A binder to this site on a bacterial DtxR-type helix-turn-helix protein faces a chemically mixed surface. Loops and short strands present aliphatic and aromatic side chains among threonine hydroxyls, with charged residues close by. The problem is to cover the nonpolar parts without leaving polar groups cut off from water and unpaired.

Target sequence: MNNNSTTESSENYLETILMLSKRLPVVRSVDIANELDFKKSSVSIAMKNLREKDYITVTDAGFIYLTDAGRRIAEMIYERHEFLSAWLVSLGVDEETATEDACKIEHVISKDSFEAIKNFVRNS

Starting nanobody (VHH) sequence: QLQLVESGGGLVQAGGSMRLSCAASGSISGYAMGWHRQAPGKQRELVAAIRDTGTTYDDSVKGRFTISRDNTKNTVYLQMNSLKVEDTAVYYCARYDAEPEPKDYWGQGTQVTVSS

In silico complex, binder last:
Amino acid sequence: MNNNSTTESSENYLETILMLSKRLPVVRSVDIANELDFKKSSVSIAMKNLREKDYITVTDAGFIYLTDAGRRIAEMIYERHEFLSAWLVSLGVDEETATEDACKIEHVISKDSFEAIKNFVRNS
Amino acid sequence: QLQLVESGGGLVQAGGSMRLSCAASGSISGYAMGWHRQAPGKQRELVAAIRDTGTTYDDSVKGRFTISRDNTKNTVYLQMNSLKVEDTAVYYCARYDAEPEPKDYWGQGTQVTVSS
């Protein structure tokens, strides 16, 4: 796999943990598996990898928390998601399609390109 | 240091109801709080958790148990209805701190015994 695929997978998990933490009192591996419709074993491996990279912690109760580093990545991806989704809707894309496409774009777009789009939209 | 004290446990017949209380020695506002239980020979498991934004329940208790909180009294409650023998366990109150580092605080536990 290339670096973009590895980064995209980690970014997807971190964003999901952030989103779940906004509506659940605690986040567990099962919550992530259910949200993404992934096998529990795949999520378990991913959580181990994120923990080794110091992007998350896992308590004895099995609760998953973002570290400062993991939160910065999750918040960056979440910002892209919200902005791209809203922008696509403003262009006439239905909400379901806009959300789906924003999810695809947010992981692959460069920072420079995202900022250029934001500036264009803000000045238009 | 934060102390959590559970109360309200005891013996109850299957089908009955019981309300557990958890008194905290400090503020619970802004924290996630929860109830866990440990049956003999089993690992401690999450029963329910609550934060200002929502609640989570284990599937085995959904529709029967209700977690609630009173931040002004620093107290968390677990209303348990339609009790089953399988609910027999020691029930522990917990507060989950995320900062500066994740740490879970636990009470001493209160025994709930459901007889058939």

Residues are numbered sequentially along each chain, not by an antibody scheme. All structures, and all judgments of whether a swap strengthens, weakens or preserves binding, are computed rather than measured.

Initially, binder Ala32 in CDR1 and Ala49, Arg51 and Thr56 in CDR2 gather around target Pro25, while framework Leu46 meets target Arg28. CDR3 covers target Val26, Thr59, Phe63 and Tyr65. Each mutant is made from and compared with the template, the best design so far.

## Mutant 1: Asp104 to Lys

In the prediction, the Asp104 to Lys mutant looks like a large step backward. In the template, this CDR3 aspartate hydrogen-bonds to target Thr59; with lysine, the binder cannot be placed reliably. The swap replaces a short, negative hydrogen-bond acceptor with a long, positive donor, which probably suits that threonine poorly.

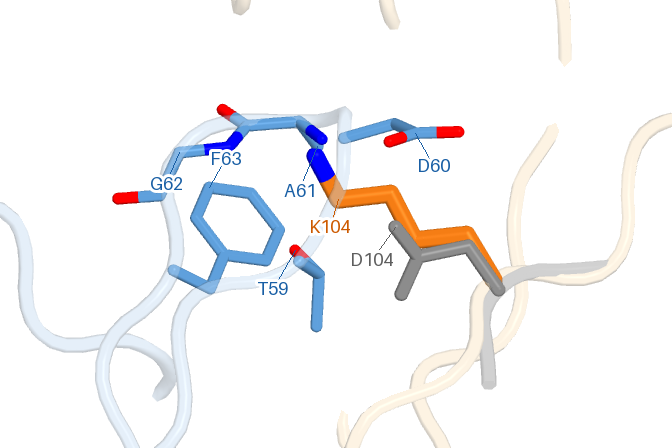
Asp104 to Lys, overlaid on the template's pose, with the old side chain gray, the new one orange and target residues, including Thr59, Asp60 and Ala61, blue. Only one of the repeated predictions is pictured each time, with dashes for its possible hydrogen bonds; only those that persist from model to model count as bonds in the text.

## Mutant 2: Tyr96 to Met

Our model suggests that Tyr96 to Met severely hinders recognition of the target. The CDR3 tyrosine rests against target Val26 and Phe63, whereas the mutant has no well-defined binding mode. Methionine is hydrophobic, but its flexible chain may be a poor substitute for a flat, rigid ring.

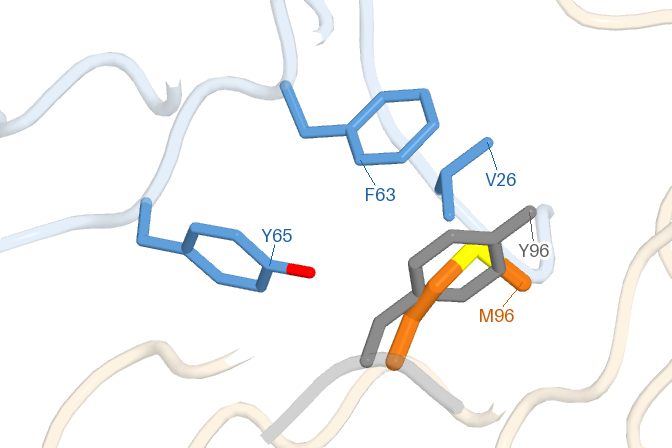
Tyr96 to Met, with target Val26, Phe63 and Tyr65.

## Mutant 3: Pro102 to Tyr

The Pro102 to Tyr mutant is expected to bind far less avidly than the template. Pro102, in CDR3, lies against target Tyr65, and no dependable complex emerges after the swap. Proline both restricts the backbone and pairs well with aromatic rings, so loop shape and local fit could each suffer.

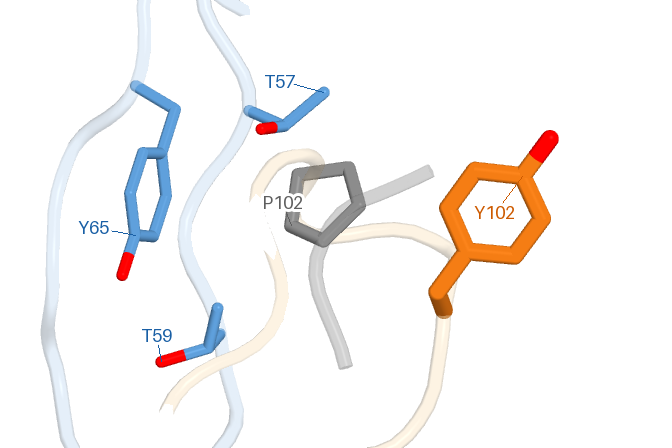
Pro102 to Tyr, overlaid on the template's pose, with target Thr57, Thr59 and Tyr65.

## Mutant 4: Ala98 to Phe

As modelled, the Ala98 to Phe mutant looks like a step backward. This CDR3 position contacts target Tyr65 with either side chain, but binder Ala32 loses its contact with target Pro25. Accommodating the bulky ring may shift the binder without earning it a new partner.

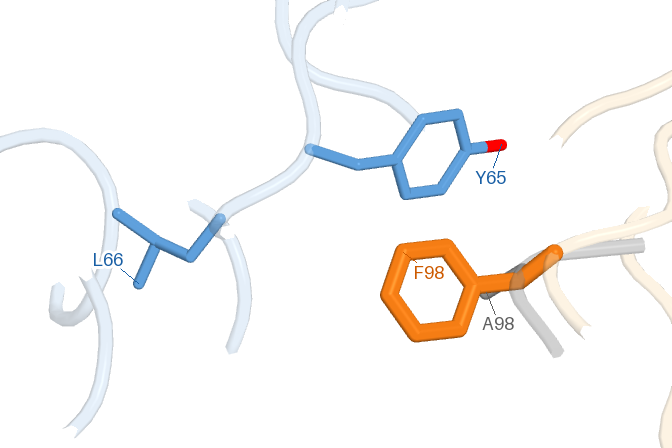
Ala98 to Phe, beside target Tyr65 and Leu66.

## Mutant 5: Pro102 to Met

The calculation suggests that Pro102 to Met greatly impairs recognition. The proline's contact with target Tyr65 gives way to an uncertain arrangement of the two proteins. A flexible nonpolar chain fares much as tyrosine does, suggesting that hydrophobicity alone cannot replace the compact ring.

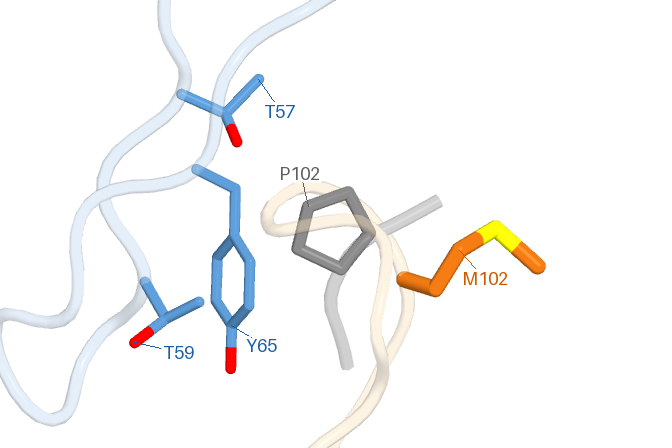
Pro102 to Met, superimposed on the template's pose, near target Thr57, Thr59 and Tyr65.

## Mutant 6: Arg51 to Phe and Thr53 to Asp

The mutant combining Arg51 to Phe and Thr53 to Asp is predicted to bind less avidly than the template. In CDR2, Arg51 lies against target Pro25 and hydrogen-bonds to its backbone, while Thr53 grazes target Lys22 and Arg23. The mutant cannot be positioned with confidence. Phenylalanine has no side-chain donor for that bond, and aspartate adds a charge, but the pair does not reveal which swap is responsible.

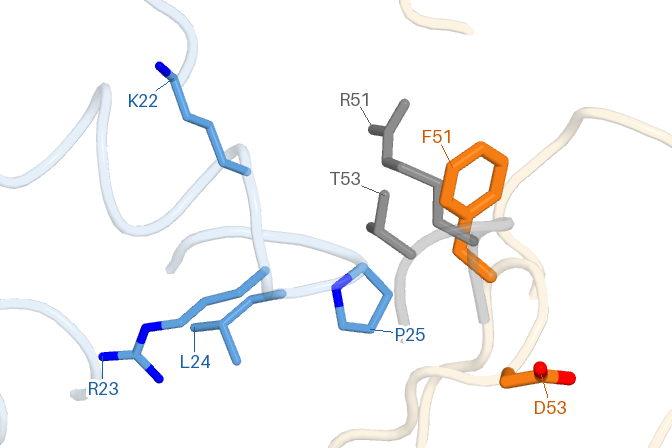
Arg51 to Phe and Thr53 to Asp, with target Lys22, Arg23, Leu24 and Pro25.

## Mutant 7: Tyr96 to Gln

Computationally, the Tyr96 to Gln mutant looks like a major setback. Where tyrosine covers target Val26 and Phe63, glutamine yields no trustworthy complex. Its amide can still form hydrogen bonds, but it lacks the broad aromatic face that this nonpolar patch appears to prefer.

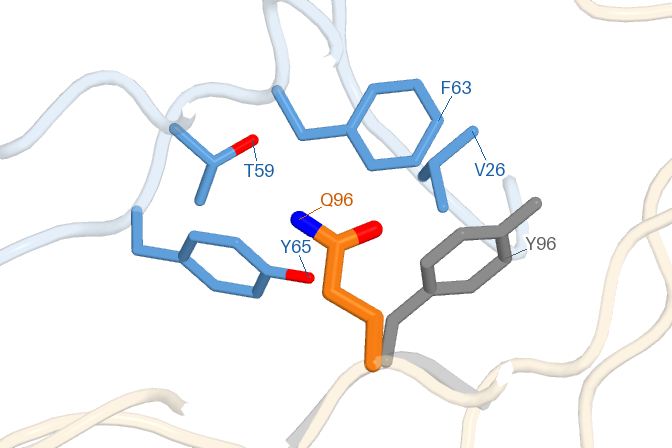
Tyr96 to Gln, overlaid on the template's pose, with target Val26, Thr59, Phe63 and Tyr65.

## Mutant 8: Thr55 to Leu

Our model suggests that Thr55 to Leu leaves recognition essentially unchanged. Both side chains at this CDR2 position only brush target Pro25. The added hydrophobic surface presumably finds little to cover, and the starting design remains the template.

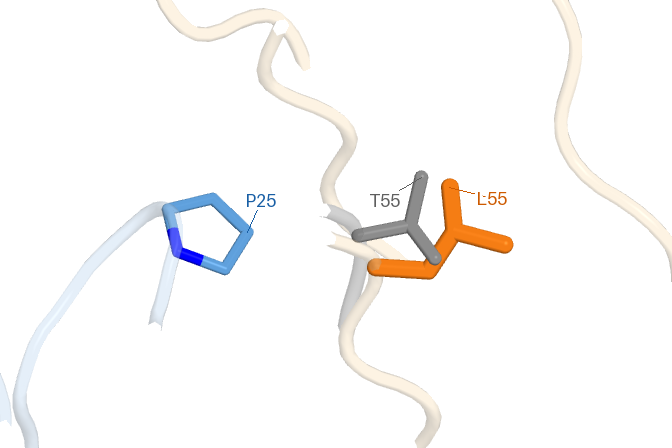
Thr55 to Leu, near target Pro25.

## Mutant 9: Thr53 to Asp

The Thr53 to Asp mutant is expected to bind much more weakly than the template. The threonine's glancing contact with target Lys22 and Arg23 is replaced by an unresolved binding mode. An acid near these basic residues might seem favorable, and the contacts do not explain the loss. This swap alone could account for the decline in mutant 6, leaving the effect of Arg51 to Phe unsettled.

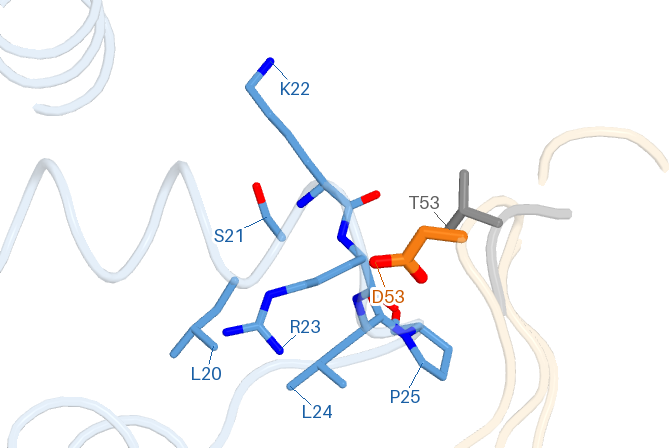
Thr53 to Asp, overlaid on the template's pose, along target Leu20 through Pro25.

## Mutant 10: Pro102 to Ser

In the prediction, the Pro102 to Ser mutant looks like a setback, though a milder one than tyrosine or methionine here. The proline ring that meets target Tyr65 is gone, and the binder's placement is again uncertain. Serine may avoid crowding while supplying neither proline's rigidity nor its nonpolar surface.

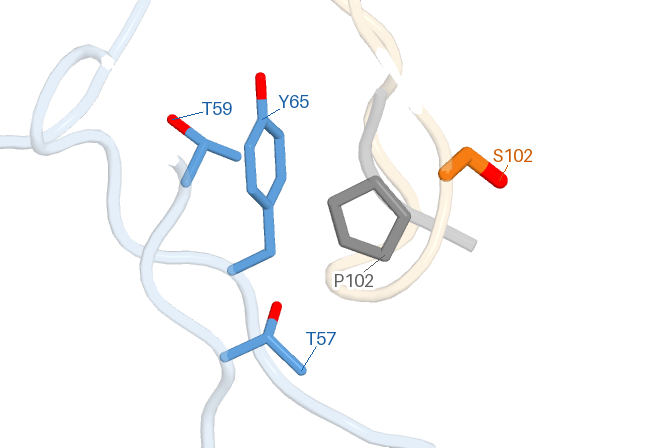
Pro102 to Ser, superimposed on the template's pose, with target Thr57, Thr59 and Tyr65.

## Mutant 11: Thr56 to Met

Modelling suggests that Thr56 to Met hinders recognition. The CDR2 threonine sits against target Pro25, but the mutant gives no reliable geometry. A long, unbranched chain may fit this spot poorly, or lose too much freedom on settling there.

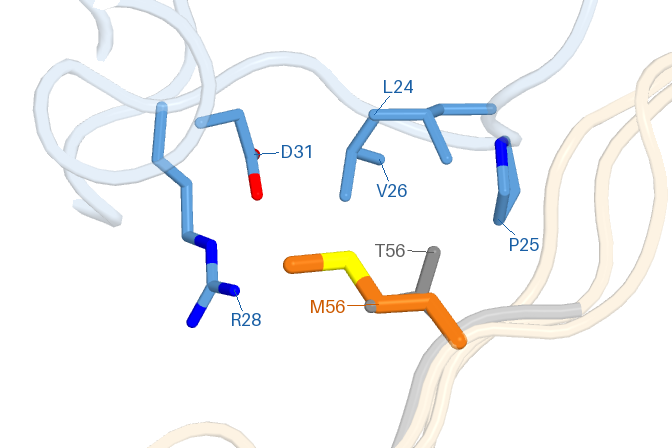
Thr56 to Met, overlaid on the template's pose, with target Leu24, Pro25, Val26, Arg28 and Asp31.

## Mutant 12: Ala98 to Val and Asp104 to Glu

The mutant carrying Ala98 to Val and Asp104 to Glu is predicted to bind more avidly than the template. Glu104 preserves the hydrogen bond to target Thr59 and adds close contact with Thr59 and Ala61, plausibly through the reach of its extra methylene. Val98 only skims target Tyr65, which alanine contacts more fully, and binder Arg51 loses its bond to the target Pro25 backbone. The contacts point toward glutamate, but neither swap is tested alone. Both pass into the new template.

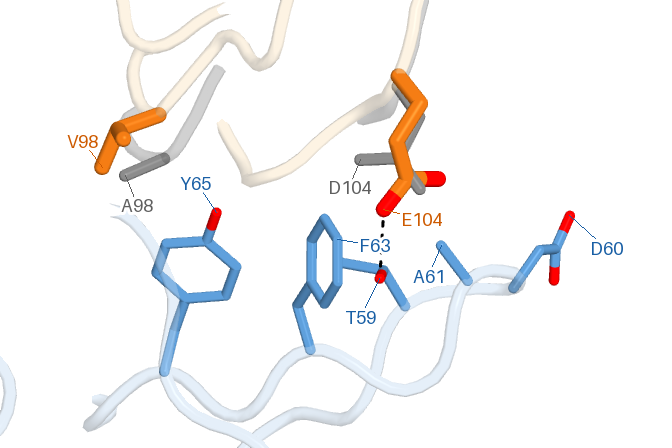
Ala98 to Val and Asp104 to Glu, with target Thr59, Ala61, Phe63 and Tyr65.

## Mutant 13: Tyr96 to Val

As modelled, the Tyr96 to Val mutant looks like a large step backward. Without the ring against target Val26 and Phe63, no convincing complex is found. Valine is probably too short to span them, and together with methionine and glutamine it suggests a need for tyrosine's size and shape.

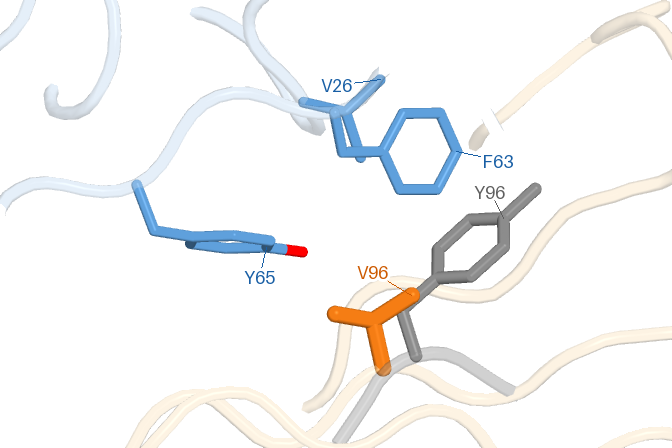
Tyr96 to Val, beside target Val26, Phe63 and Tyr65.

## Mutant 14: Pro102 to His and Glu104 to Ile

Our model suggests that Pro102 to His with Glu104 to Ile hinders recognition. Histidine maintains proline's contact with target Tyr65. Isoleucine, however, gives up glutamate's hydrogen bond to target Thr59 and makes only marginal contact with Ala61 and Phe63. Losing that polar link is a plausible cause, although a loop loosened by removing proline could also contribute.

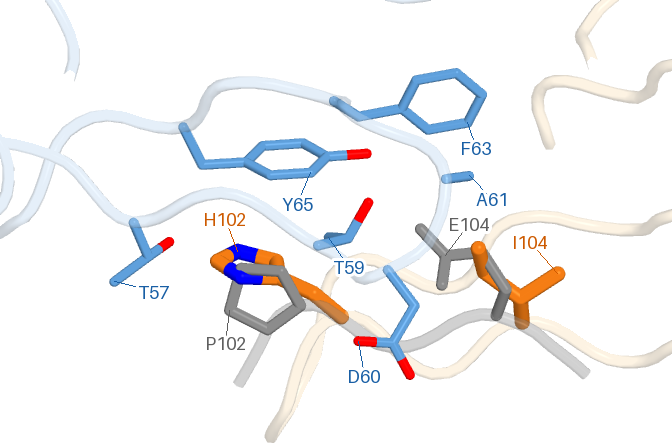
Pro102 to His and Glu104 to Ile, with target Thr59, Ala61, Phe63 and Tyr65.

## Mutant 15: Val98 to Ile

The Val98 to Ile mutant is expected to bind about as avidly as the template. The additional carbon turns a light touch on target Tyr65 into fuller contact, yet this evidently brings little net benefit. The template keeps valine.

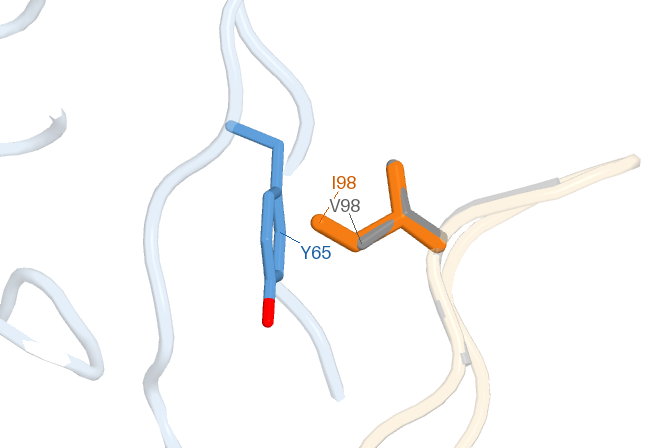
Val98 to Ile, next to target Tyr65.

## Mutant 16: Thr56 to Leu

In the prediction, the Thr56 to Leu mutant looks like an improvement. Leucine retains threonine's contact with target Pro25. Elsewhere, binder His36 now meets target Phe63, and binder Val98 settles against target Tyr65. A branched hydrocarbon may suit the proline ring and seat the binder better. Methionine's poorer result suggests that shape matters as well as hydrophobicity, although that comparison involves an earlier template. Leu56 is carried forward.

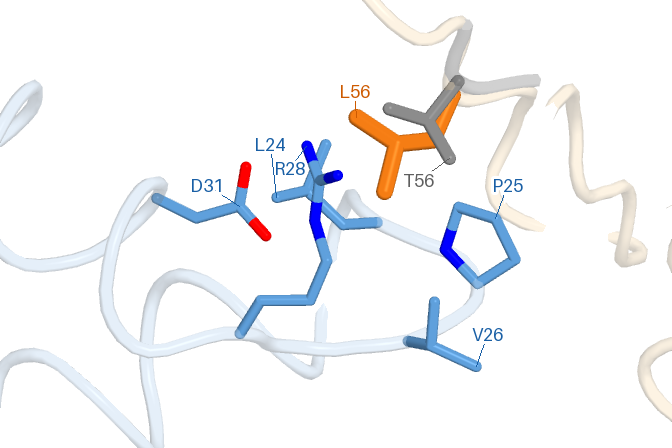
Thr56 to Leu, with target Leu24, Pro25, Val26, Arg28 and Asp31.

## Mutant 17: Gly54 to Leu

The calculation suggests that Gly54 to Leu enhances recognition. The CDR2 glycine scarcely reaches target Arg23 and Pro25, whereas leucine lies along Arg23, Leu24 and Pro25. Binder Arg51 also recovers its hydrogen bond to the Pro25 backbone, while binder Ala32 and His36 lose contact with target Pro25 and Phe63, respectively. Fuller coverage of this stretch and the restored bond appear to outweigh those losses. Leu54 joins the template.

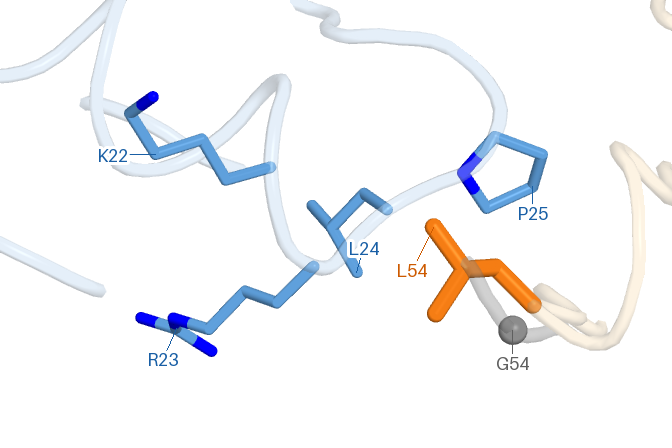
Gly54 to Leu, with target Lys22, Arg23, Leu24 and Pro25.

## Mutant 18: Tyr96 to Arg and Glu104 to Leu

The mutant pairing Tyr96 to Arg with Glu104 to Leu is predicted to bind far less avidly than the template. It removes both the ring that covers target Val26 and Phe63 and the carboxylate that bonds to target Thr59, and no reliable complex results. A charge facing nonpolar residues and a hydrocarbon facing a hydroxyl could each be harmful. Neither swap is kept.

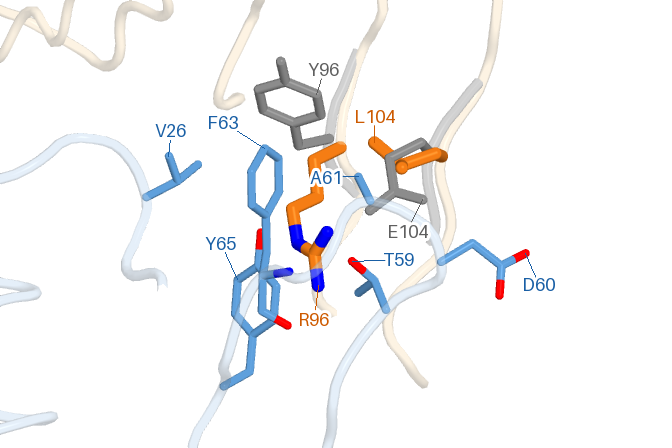
Tyr96 to Arg and Glu104 to Leu, overlaid on the template's pose, with target Val26, Thr59, Ala61 and Phe63.

## The resulting design

The best design overall is mutant 17, which carries Gly54 to Leu, Thr56 to Leu, Ala98 to Val and Asp104 to Glu. It is predicted to bind far better than the starting nanobody, and its interface is modelled with confidence.

Final sequence: QLQLVESGGGLVQAGGSMRLSCAASGSISGYAMGWHRQAPGKQRELVAAIRDTLTLYDDSVKGRFTISRDNTKNTVYLQMNSLKVEDTAVYYCARYDVEPEPKEYWGQGTQVTVSS

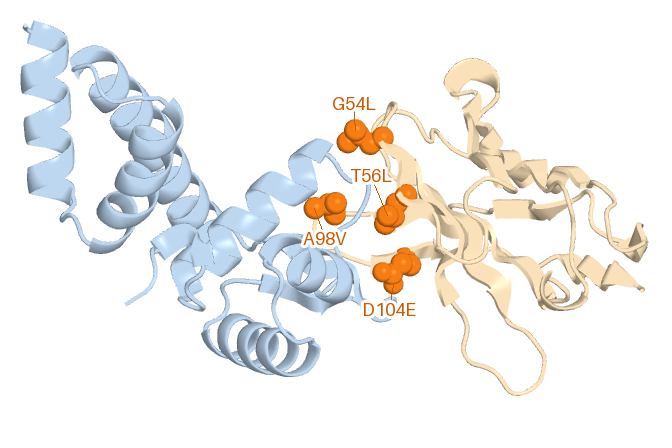
The whole final complex, with the target pale blue, the binder pale orange and side chains that differ from the start as orange spheres.

The predictions favor a binder that holds both the target's Pro25 loop and its neighboring strands. At the loop, binder Ala49, Leu54 and Leu56 provide nonpolar cover, and each leucine is beneficial as a single swap. Binder Arg51 adds hydrogen bonds to the backbone of target Ser21, Leu24 and Pro25 in the final model, although its contribution is never isolated. Framework Leu46 rests against target Arg28 and Phe63.

In CDR3, the predictions favor tyrosine at 96 against target Val26 and Phe63, with proline at 102 and a modest aliphatic residue at 98 against target Tyr65. Position 104 is best served by an acid that hydrogen-bonds to target Thr59, with glutamate also reaching Ala61. Extra hydrophobic bulk at binder position 55 brings no evident gain. The predictions argue against replacing Tyr96 or Pro102, giving up the acid at 104, or introducing phenylalanine at 98, methionine at 56 or aspartate at 53.